A tryptophan sits midway along a helix of the target, a YciI family protein from Parvularcula marina. With neighboring phenylalanine, methionine and alanine side chains, it forms a nonpolar patch flanked by glutamates and glutamines. The binder is a 121-residue nanobody (VHH). Every structure and binding outcome described here comes from computation, and nothing has been measured.

Target sequence: MKYMLLIAEDEAANPMPSGGPAFEAYMAPWAAYTQKLQEAGAMSSGAPLELSHTAKSVRVRDGGRTVQDGPYTDSKEQLGGFYIIEAGSMEEALNWAAECPGAKTGVVEVRPIPGWAE

Starting nanobody: QVQLVESGGGLVQPGGSLRLSCAASGINLIIFNMGWYRQAPGKQRELVARSPYGEPPEYADSVKGRFTISRDNDKSTVYLQMNSLKPEDTAVYYCNILAFDLDEREFKSSWGQGTQVTVSS

Computed backbone of the complex, before any changes:
């Protein structure tokens, strides 16, 4: 069964460096985690997201479209990326989430993806 | 997008040595993890050695003390020094890298074509 790992962090507390050795050091734990998922055959998909201030939210009501700048939620921890993983159970998915670097600096929400949506 | 070229395989007698190399090419990539895997006929591909970014190398138990992985980041090349080779080391050896694509802003995994290592008397 597939699970989405939704990774949220406090963007001010753990900013991504712009480049150079600091960026490489920041990314290395993520590279190690991604490789571990791939070696286990558990990696399906994943991507980082731009910072939450770049987001826009769209609603359509009564045929009218509205767009709001910024993230949908007003929270300290904001969505910064995701993985889609293959796991045999929620407990296995939670074990993967606990190993994620984002679990140490923020939170990883684990959400099952229903089999008909795969 | 990332191309890998392995070399250094061949036929060797038990107790002999070989040095495998794998050169990576591509643009706008940061290469984080480099490693060697092997697959014997009728078996699943298994990890031999890996060189995680900024961390000590890791080895499969079966090759510890005999194999040494090293990397040259300036040349985007990873090496596997194989000493005290045994018939059970016979396999196709594959290089694997995990890189970050700066243009697409995502990790990409790439595999080489494989190089045959045969250990027989």
């Amino acid at each position: 069964m597939k699970y989405m790992l939704l990774i949220a962090e406090d963007e001010a507390a753990n900013p991504m460096p712009s480049g150079g050795p600091a960026f490489e050091a920041y990314m290395a734990p993520w590279a190690a985690y991604t490789q571990k998922l791939q070696e286990a055959g558990a990696m399906s998909s994943g991507a980082p997201l731009e910072l939450s201030h770049t987001a826009k939210s769209v609603r359509v009501r009564d045929g009218g479209r509205t767009v709001q700048d910024g993230p949908y939620t007003d929270s300290k921890e904001q969505l910064g990326g995701f993985y889609i993983i293959e796991a045999g159970s929620m407990e296995e998915a939670l074990n993967w989430a606990a190993e994620c670097p984002g679990a140490k600096t923020g939170v990883v929400e684990v959400r099952p993806i229903p089999g008909w949506a795969e | 997008q990332v191309q890998l070229v392995e070399s250094g395989g061949g036929l060797v007698q038990p107790g002999g040595s070989l040095r495998l190399s794998c050169a990576a090419s591509g643009i706008n990539l940061i290469i984080f993890n480099m490693g060697w895997y092997r697959q014997a006929p009728g078996k699943q591909r298994e990890l031999v050695a890996r060189s995680p970014y900024g961390e000590p190398p890791e080895y499969a138990d079966s090759v510890k003390g005999r194999f040494t992985i090293s990397r040259d980041n300036d040349k985007s090349t990873v090496y596997l020094q194989m000493n005290s080779l045994k018939p059970e080391d016979t396999a196709v050896y594959y290089c694997n890298i995990l890189a970050f694509d700066l243009d697409e802003r995502e990790f990409k995994s790439s595999w080489g074509q494989g190089t045959q290592v045969t250990v027989s008397s």

Numbering is sequential along each chain and follows no antibody scheme. Every substitution is in the nanobody, and each variant is made from and compared with the incumbent, the best design so far.

## Variant 1: F32A+N96K

F32A+N96K is predicted to weaken binding greatly. In the starting design, CDR1 residue F32 lies against target E24, M27, A28 and A31, while N96 in CDR3 only grazes target Q35. The variant has no reliable pose. Losing the ring is a plausible cause, but the new lysine may also contribute.

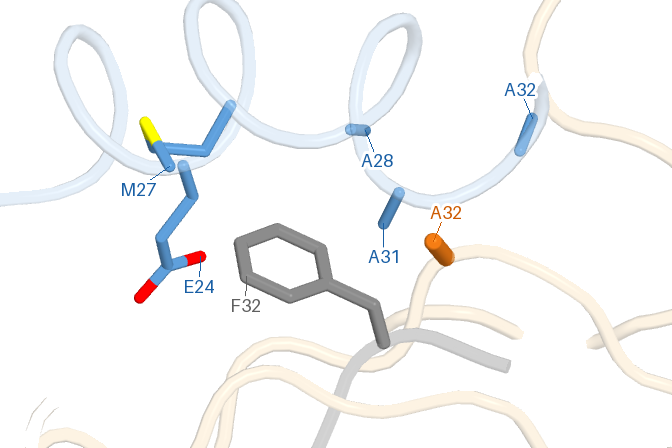
Binder F32A beside target E24, M27, A28 and A31, with the old side chain gray, the new one orange and target residues blue. Throughout, dashed lines are the polar contacts of just the one model drawn; the description keeps to bonds found in a majority of the models.

## Variant 2: F107K

With F107K, predicted affinity is far lower. The CDR3 phenylalanine covers target M27, W30, A31 and T34, whereas the lysine variant cannot be placed with confidence. A flexible, charged side chain probably suits this largely nonpolar surface poorly.

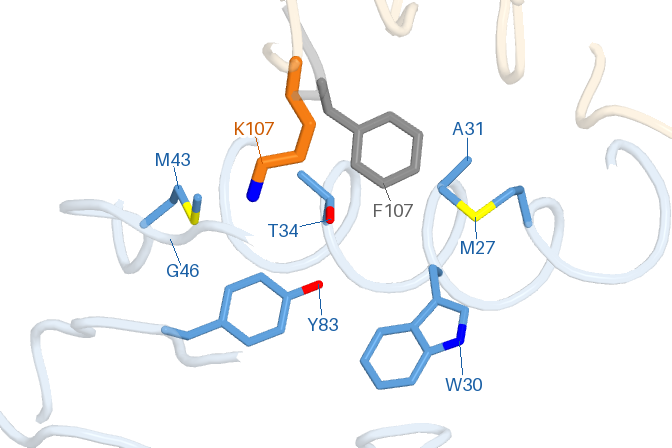
Binder F107K, laid onto the earlier design's pose, near target M27, W30, A31 and T34.

## Variant 3: F107Y

F107Y is predicted to bind much more weakly. Tyrosine retains the ring that meets target M27, W30, A31 and T34, yet no dependable complex emerges. Aromatic character alone appears insufficient, perhaps because the hydroxyl lacks room or a hydrogen-bond partner.

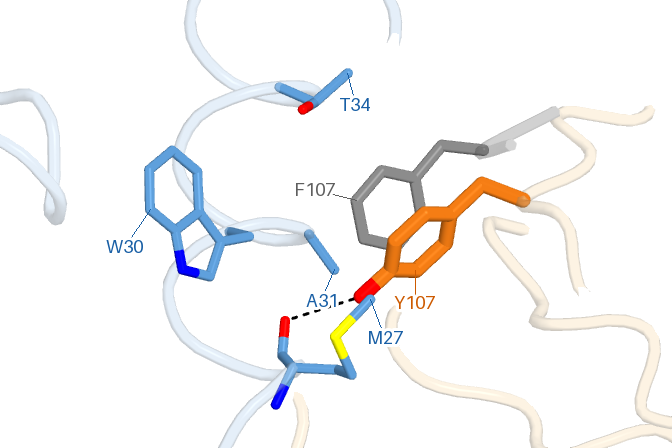
Binder F107Y with target M27, W30, A31 and T34.

## Variant 4: Y53N+L98V

Y53N+L98V lowers predicted affinity. Y53 in CDR2 hydrogen-bonds to target E24 and rests against it and A28, while L98 in CDR3 contacts target A31, T34 and Q35. Both replacements are smaller and may fall short of the helix, but the pose is uncertain and their effects cannot be separated.

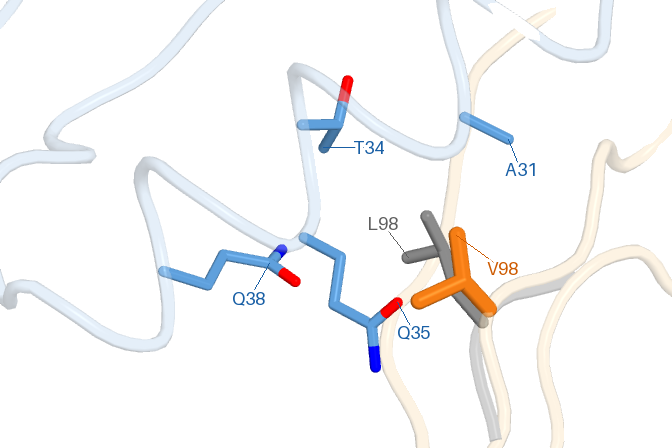
Binder L98V with target A31, T34, Q35 and Q38.

## Variant 5: R105W

R105W is predicted to strengthen binding. This CDR3 position gives up a salt bridge to target E50 and instead lays an indole against target M16, F23 and P48. The gain could come from covering those nonpolar groups, from removing the arginine, or from both. The variant becomes the incumbent.

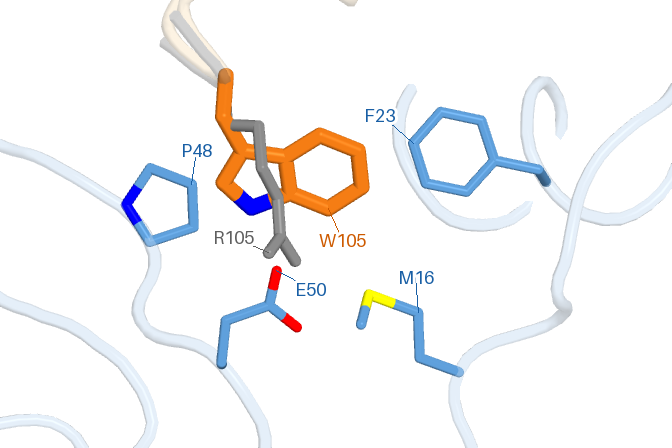
Binder R105W with target M16, F23, P48 and E50.

## Variant 6: Y53F+L102T

Predicted affinity is essentially unchanged by Y53F+L102T. F53 loses the hydrogen bond to target E24 but lies against E24 and A28. In CDR3, L102 only brushes target F23, and T102 makes no persistent contact. Neither the hydroxyl nor the leucine seems essential here, and the incumbent stays.

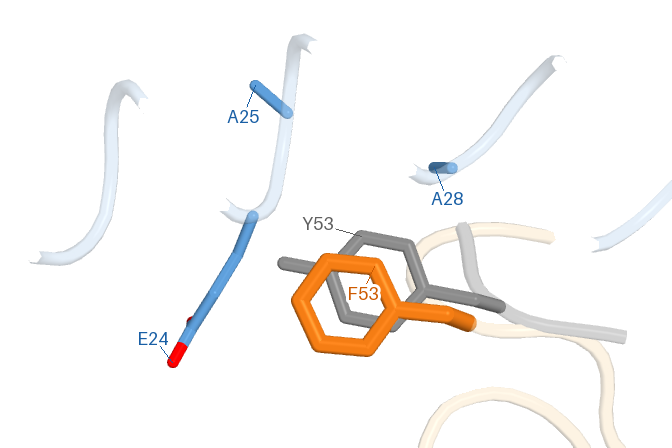
Binder Y53F with target E24, A25 and A28.

## Variant 7: Y53H+F100V

Y53H+F100V is predicted to weaken binding sharply. The incumbent's Y53 meets target E24 and A28, and its CDR3 residue F100 sits against target F23, M27 and P48. With both side chains reduced, the binding mode is unresolved. Lost nonpolar coverage is a reasonable explanation, though neither substitution is isolated.

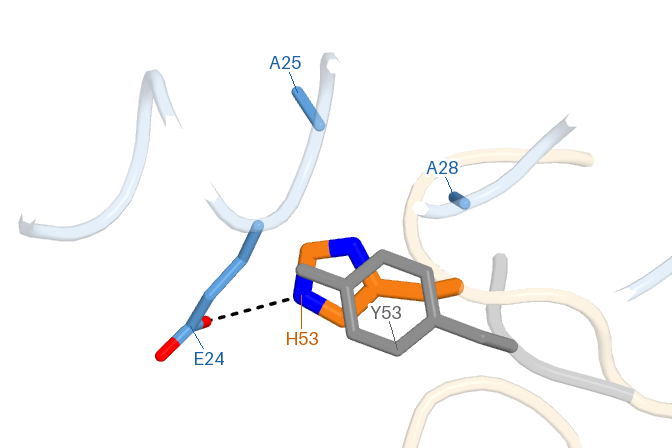
Binder Y53H with target E24, A25 and A28.

## Variant 8: S109Y

The S109Y variant is predicted to bind more tightly. Serine at this CDR3 position hardly reaches target Q38, whereas tyrosine packs against it. The ring probably extends the interface along the helix by covering the glutamine side chain. S109Y joins R105W in the incumbent.

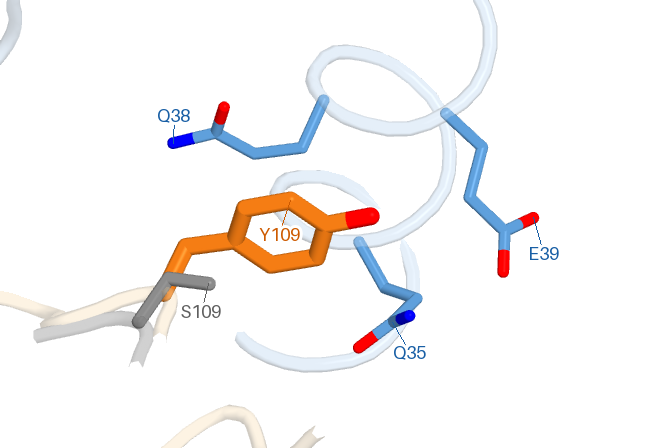
Binder S109Y with target Q35, Q38 and E39.

## Variant 9: E106R

E106R brings a large drop in predicted affinity. E106 in CDR3 has no lasting contact with the target, and the arginine variant yields no trustworthy pose. The contacts do not explain this result.

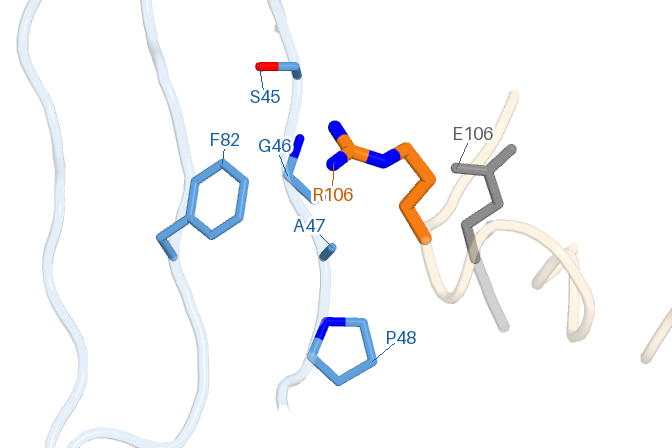
Binder E106R, laid onto the earlier design's pose, near target G46, A47 and P48.

## Variant 10: W105S

W105S leaves predicted affinity about the same. Tryptophan contacts target M16, F23 and P48, while serine only skims P48. The indole therefore seems dispensable in this background, and the earlier gain may owe something to the removal of arginine. The incumbent retains W105.

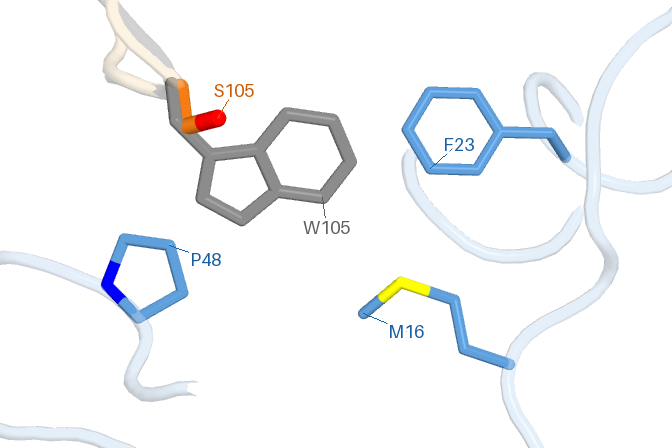
Binder W105S with target M16, F23 and P48.

## Variant 11: N33L+F107L

For N33L+F107L, predicted affinity is much lower. N33 in CDR1 hydrogen-bonds to target Q35, which a leucine side chain cannot do, and F107 is the ring over target M27, W30, A31 and T34. No convincing pose is found. The result agrees with the other replacements of F107, but either substitution could be responsible.

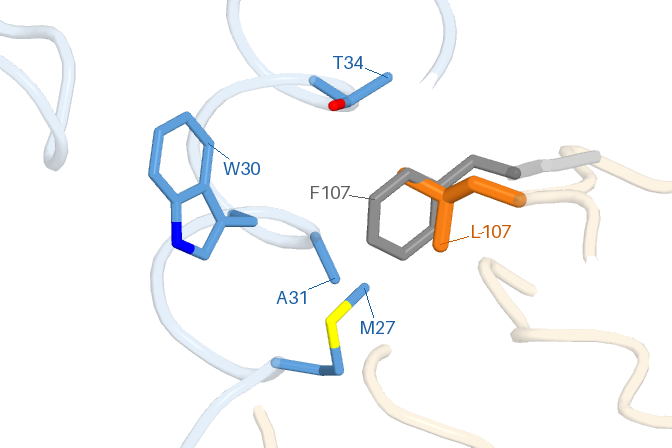
Binder F107L with target M27, W30, A31 and T34.

## Variant 12: Y53R

Y53R is predicted to weaken binding substantially. Tyrosine packs against target E24 and A28, and arginine trades that packing for a salt bridge to E24. An exposed ion pair competes with water and may be worth less than a ring lying on the helix, consistent with the earlier tolerance of phenylalanine.

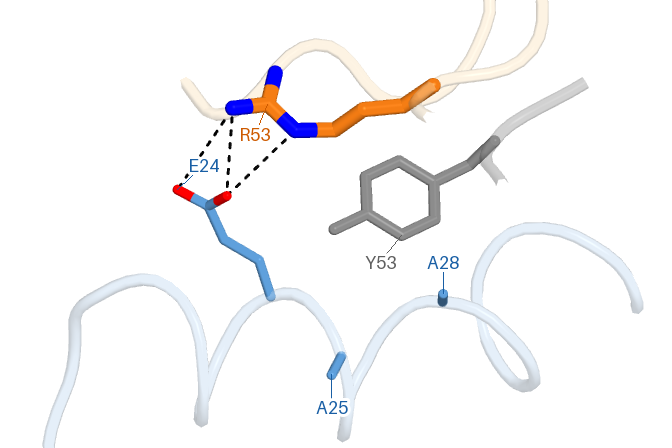
Binder Y53R with target E24, A25 and A28.

## Variant 13: F32Y+R50K

F32Y+R50K raises predicted affinity. Y32 keeps the ring's contacts with target E24, M27, A28 and A31 and adds a hydrogen bond to the backbone of E24. K50 in CDR2 preserves the salt bridge to target E39, although framework residue Y37 loses its hydrogen bond to that glutamate. The new backbone bond may explain the gain, but this variant does not separate the substitutions. Both pass into the incumbent.

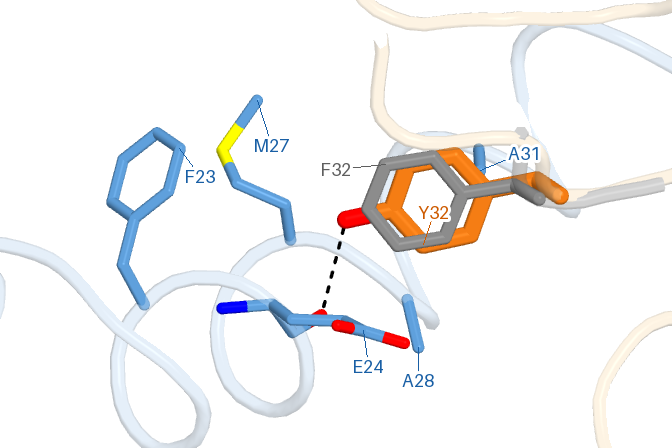
Binder F32Y with target F23, E24, M27, A28 and A31.

## Variant 14: Y109G

Y109G is predicted to bind far more weakly. Tyrosine lies against target Q38, and glycine makes only marginal contact with it. Together with the serine comparison, this suggests that a large side chain helps here, although glycine may also loosen the backbone.

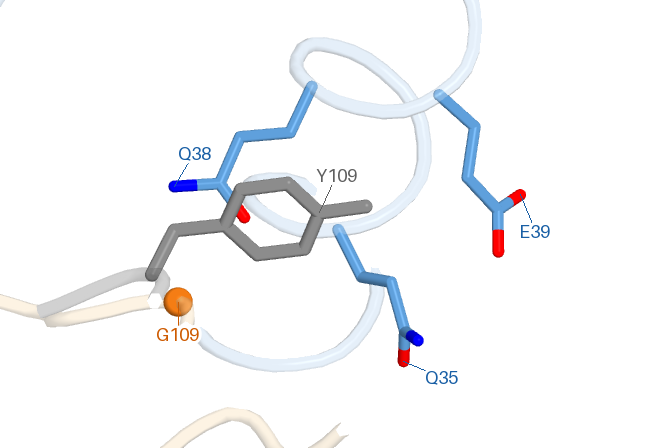
Binder Y109G with target Q35, Q38 and E39.

## Variant 15: E106R

E106R, now made in the incumbent carrying Y32 and K50, is predicted to weaken binding greatly. E106 has only a glancing contact with target G46, and the variant's placement is again uncertain. So slight a contact hardly accounts for the loss.

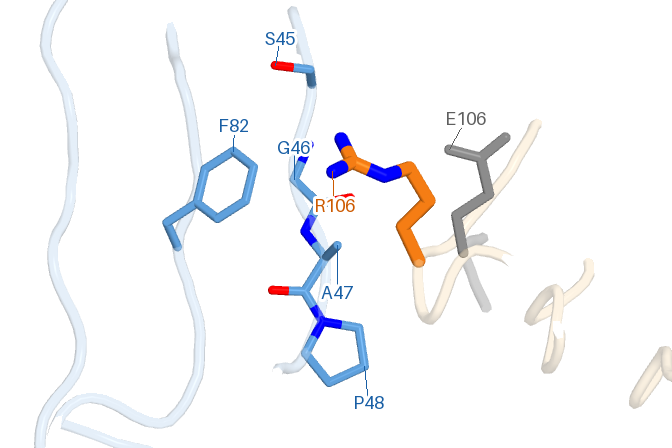
Binder E106R, laid onto the earlier design's pose, near target G46, A47 and P48.

## Variant 16: W105Y+E106R

W105Y+E106R makes little difference to predicted affinity. W105 contacts target F23 and P48 and hydrogen-bonds to the P48 backbone, whereas Y105 keeps only the packing against P48. R106 makes no consistent target contact. Arginine at 106 is thus tolerated beside tyrosine but not beside tryptophan, for reasons the contacts do not reveal. The incumbent is unchanged.

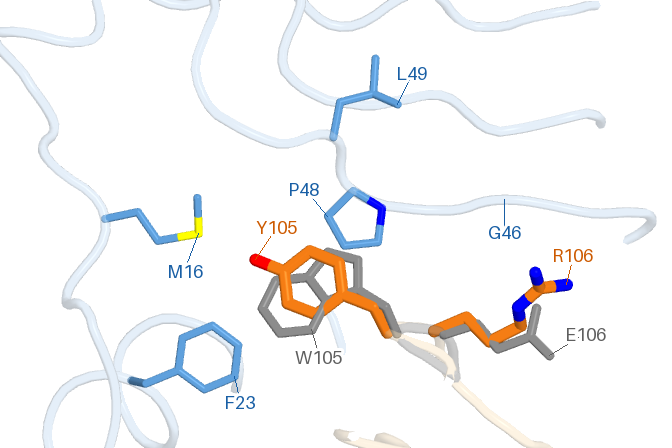
Binder W105Y+E106R with target F23, G46, P48 and L49.

## Variant 17: Y32F

Predicted affinity is lower with Y32F. The ring still meets target E24, M27, A28 and A31, but the hydrogen bond to the E24 backbone disappears, as does the packing of binder L102 against target F23. Because K50 is retained, this reversion isolates the tyrosine hydroxyl as beneficial, probably through that bond. The incumbent keeps Y32.

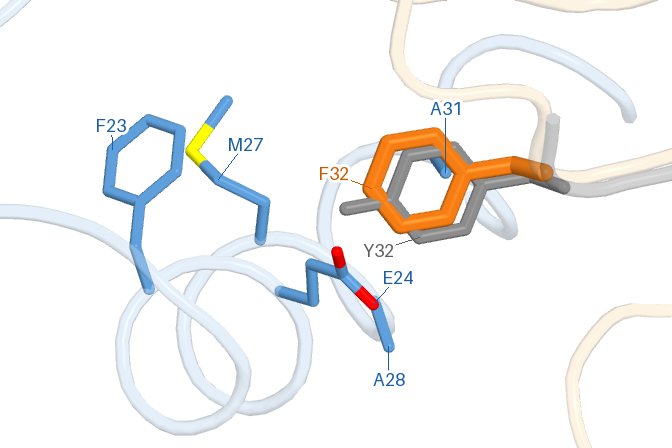
Binder Y32F with target F23, E24, M27, A28 and A31.

## What the predictions favor

The best design is variant 13, which carries F32Y+R50K+R105W+S109Y relative to the start. It is predicted to bind much more tightly than the starting nanobody, and its interface is modelled with confidence.

Final nanobody: QVQLVESGGGLVQPGGSLRLSCAASGINLIIYNMGWYRQAPGKQRELVAKSPYGEPPEYADSVKGRFTISRDNDKSTVYLQMNSLKPEDTAVYYCNILAFDLDEWEFKYSWGQGTQVTVSS

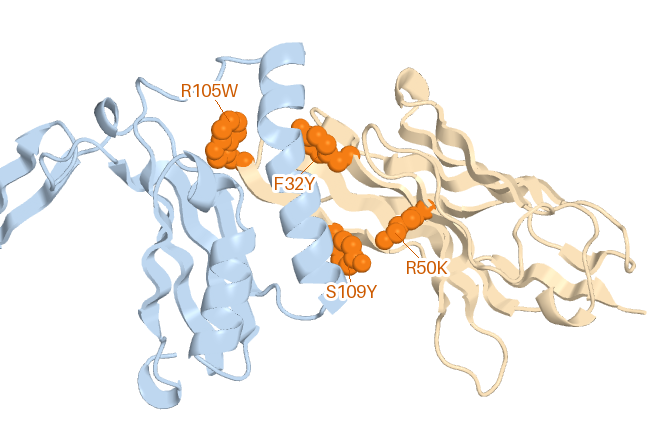
The final complex, with the target pale blue, the binder pale orange and side chains that differ from the start as orange spheres.

The predictions favor a series of aromatic side chains along the target helix from F23 to Q38. On the binder, position 107 prefers phenylalanine over the target's W30 patch, and position 32 prefers tyrosine, whose hydroxyl reaches the target's E24 backbone. Position 53 accepts tyrosine or phenylalanine, and tyrosine at 109 usefully covers target Q38.

Binder L98 and F100 supply further nonpolar contact, and N33 hydrogen-bonds to target Q35, although these three were changed only in pairs. Lysine or arginine at binder position 50 forms a salt bridge with target E39. Position 105 is permissive, with serine, or tyrosine alongside R106, performing about as well as tryptophan.

The predictions argue against lysine or tyrosine at 107, glycine at 109, arginine at 106 beside W105, and shrinking the side chains that lie on the helix. They also disfavor arginine at 53 and 105, even though it forms a salt bridge with a target glutamate at each position.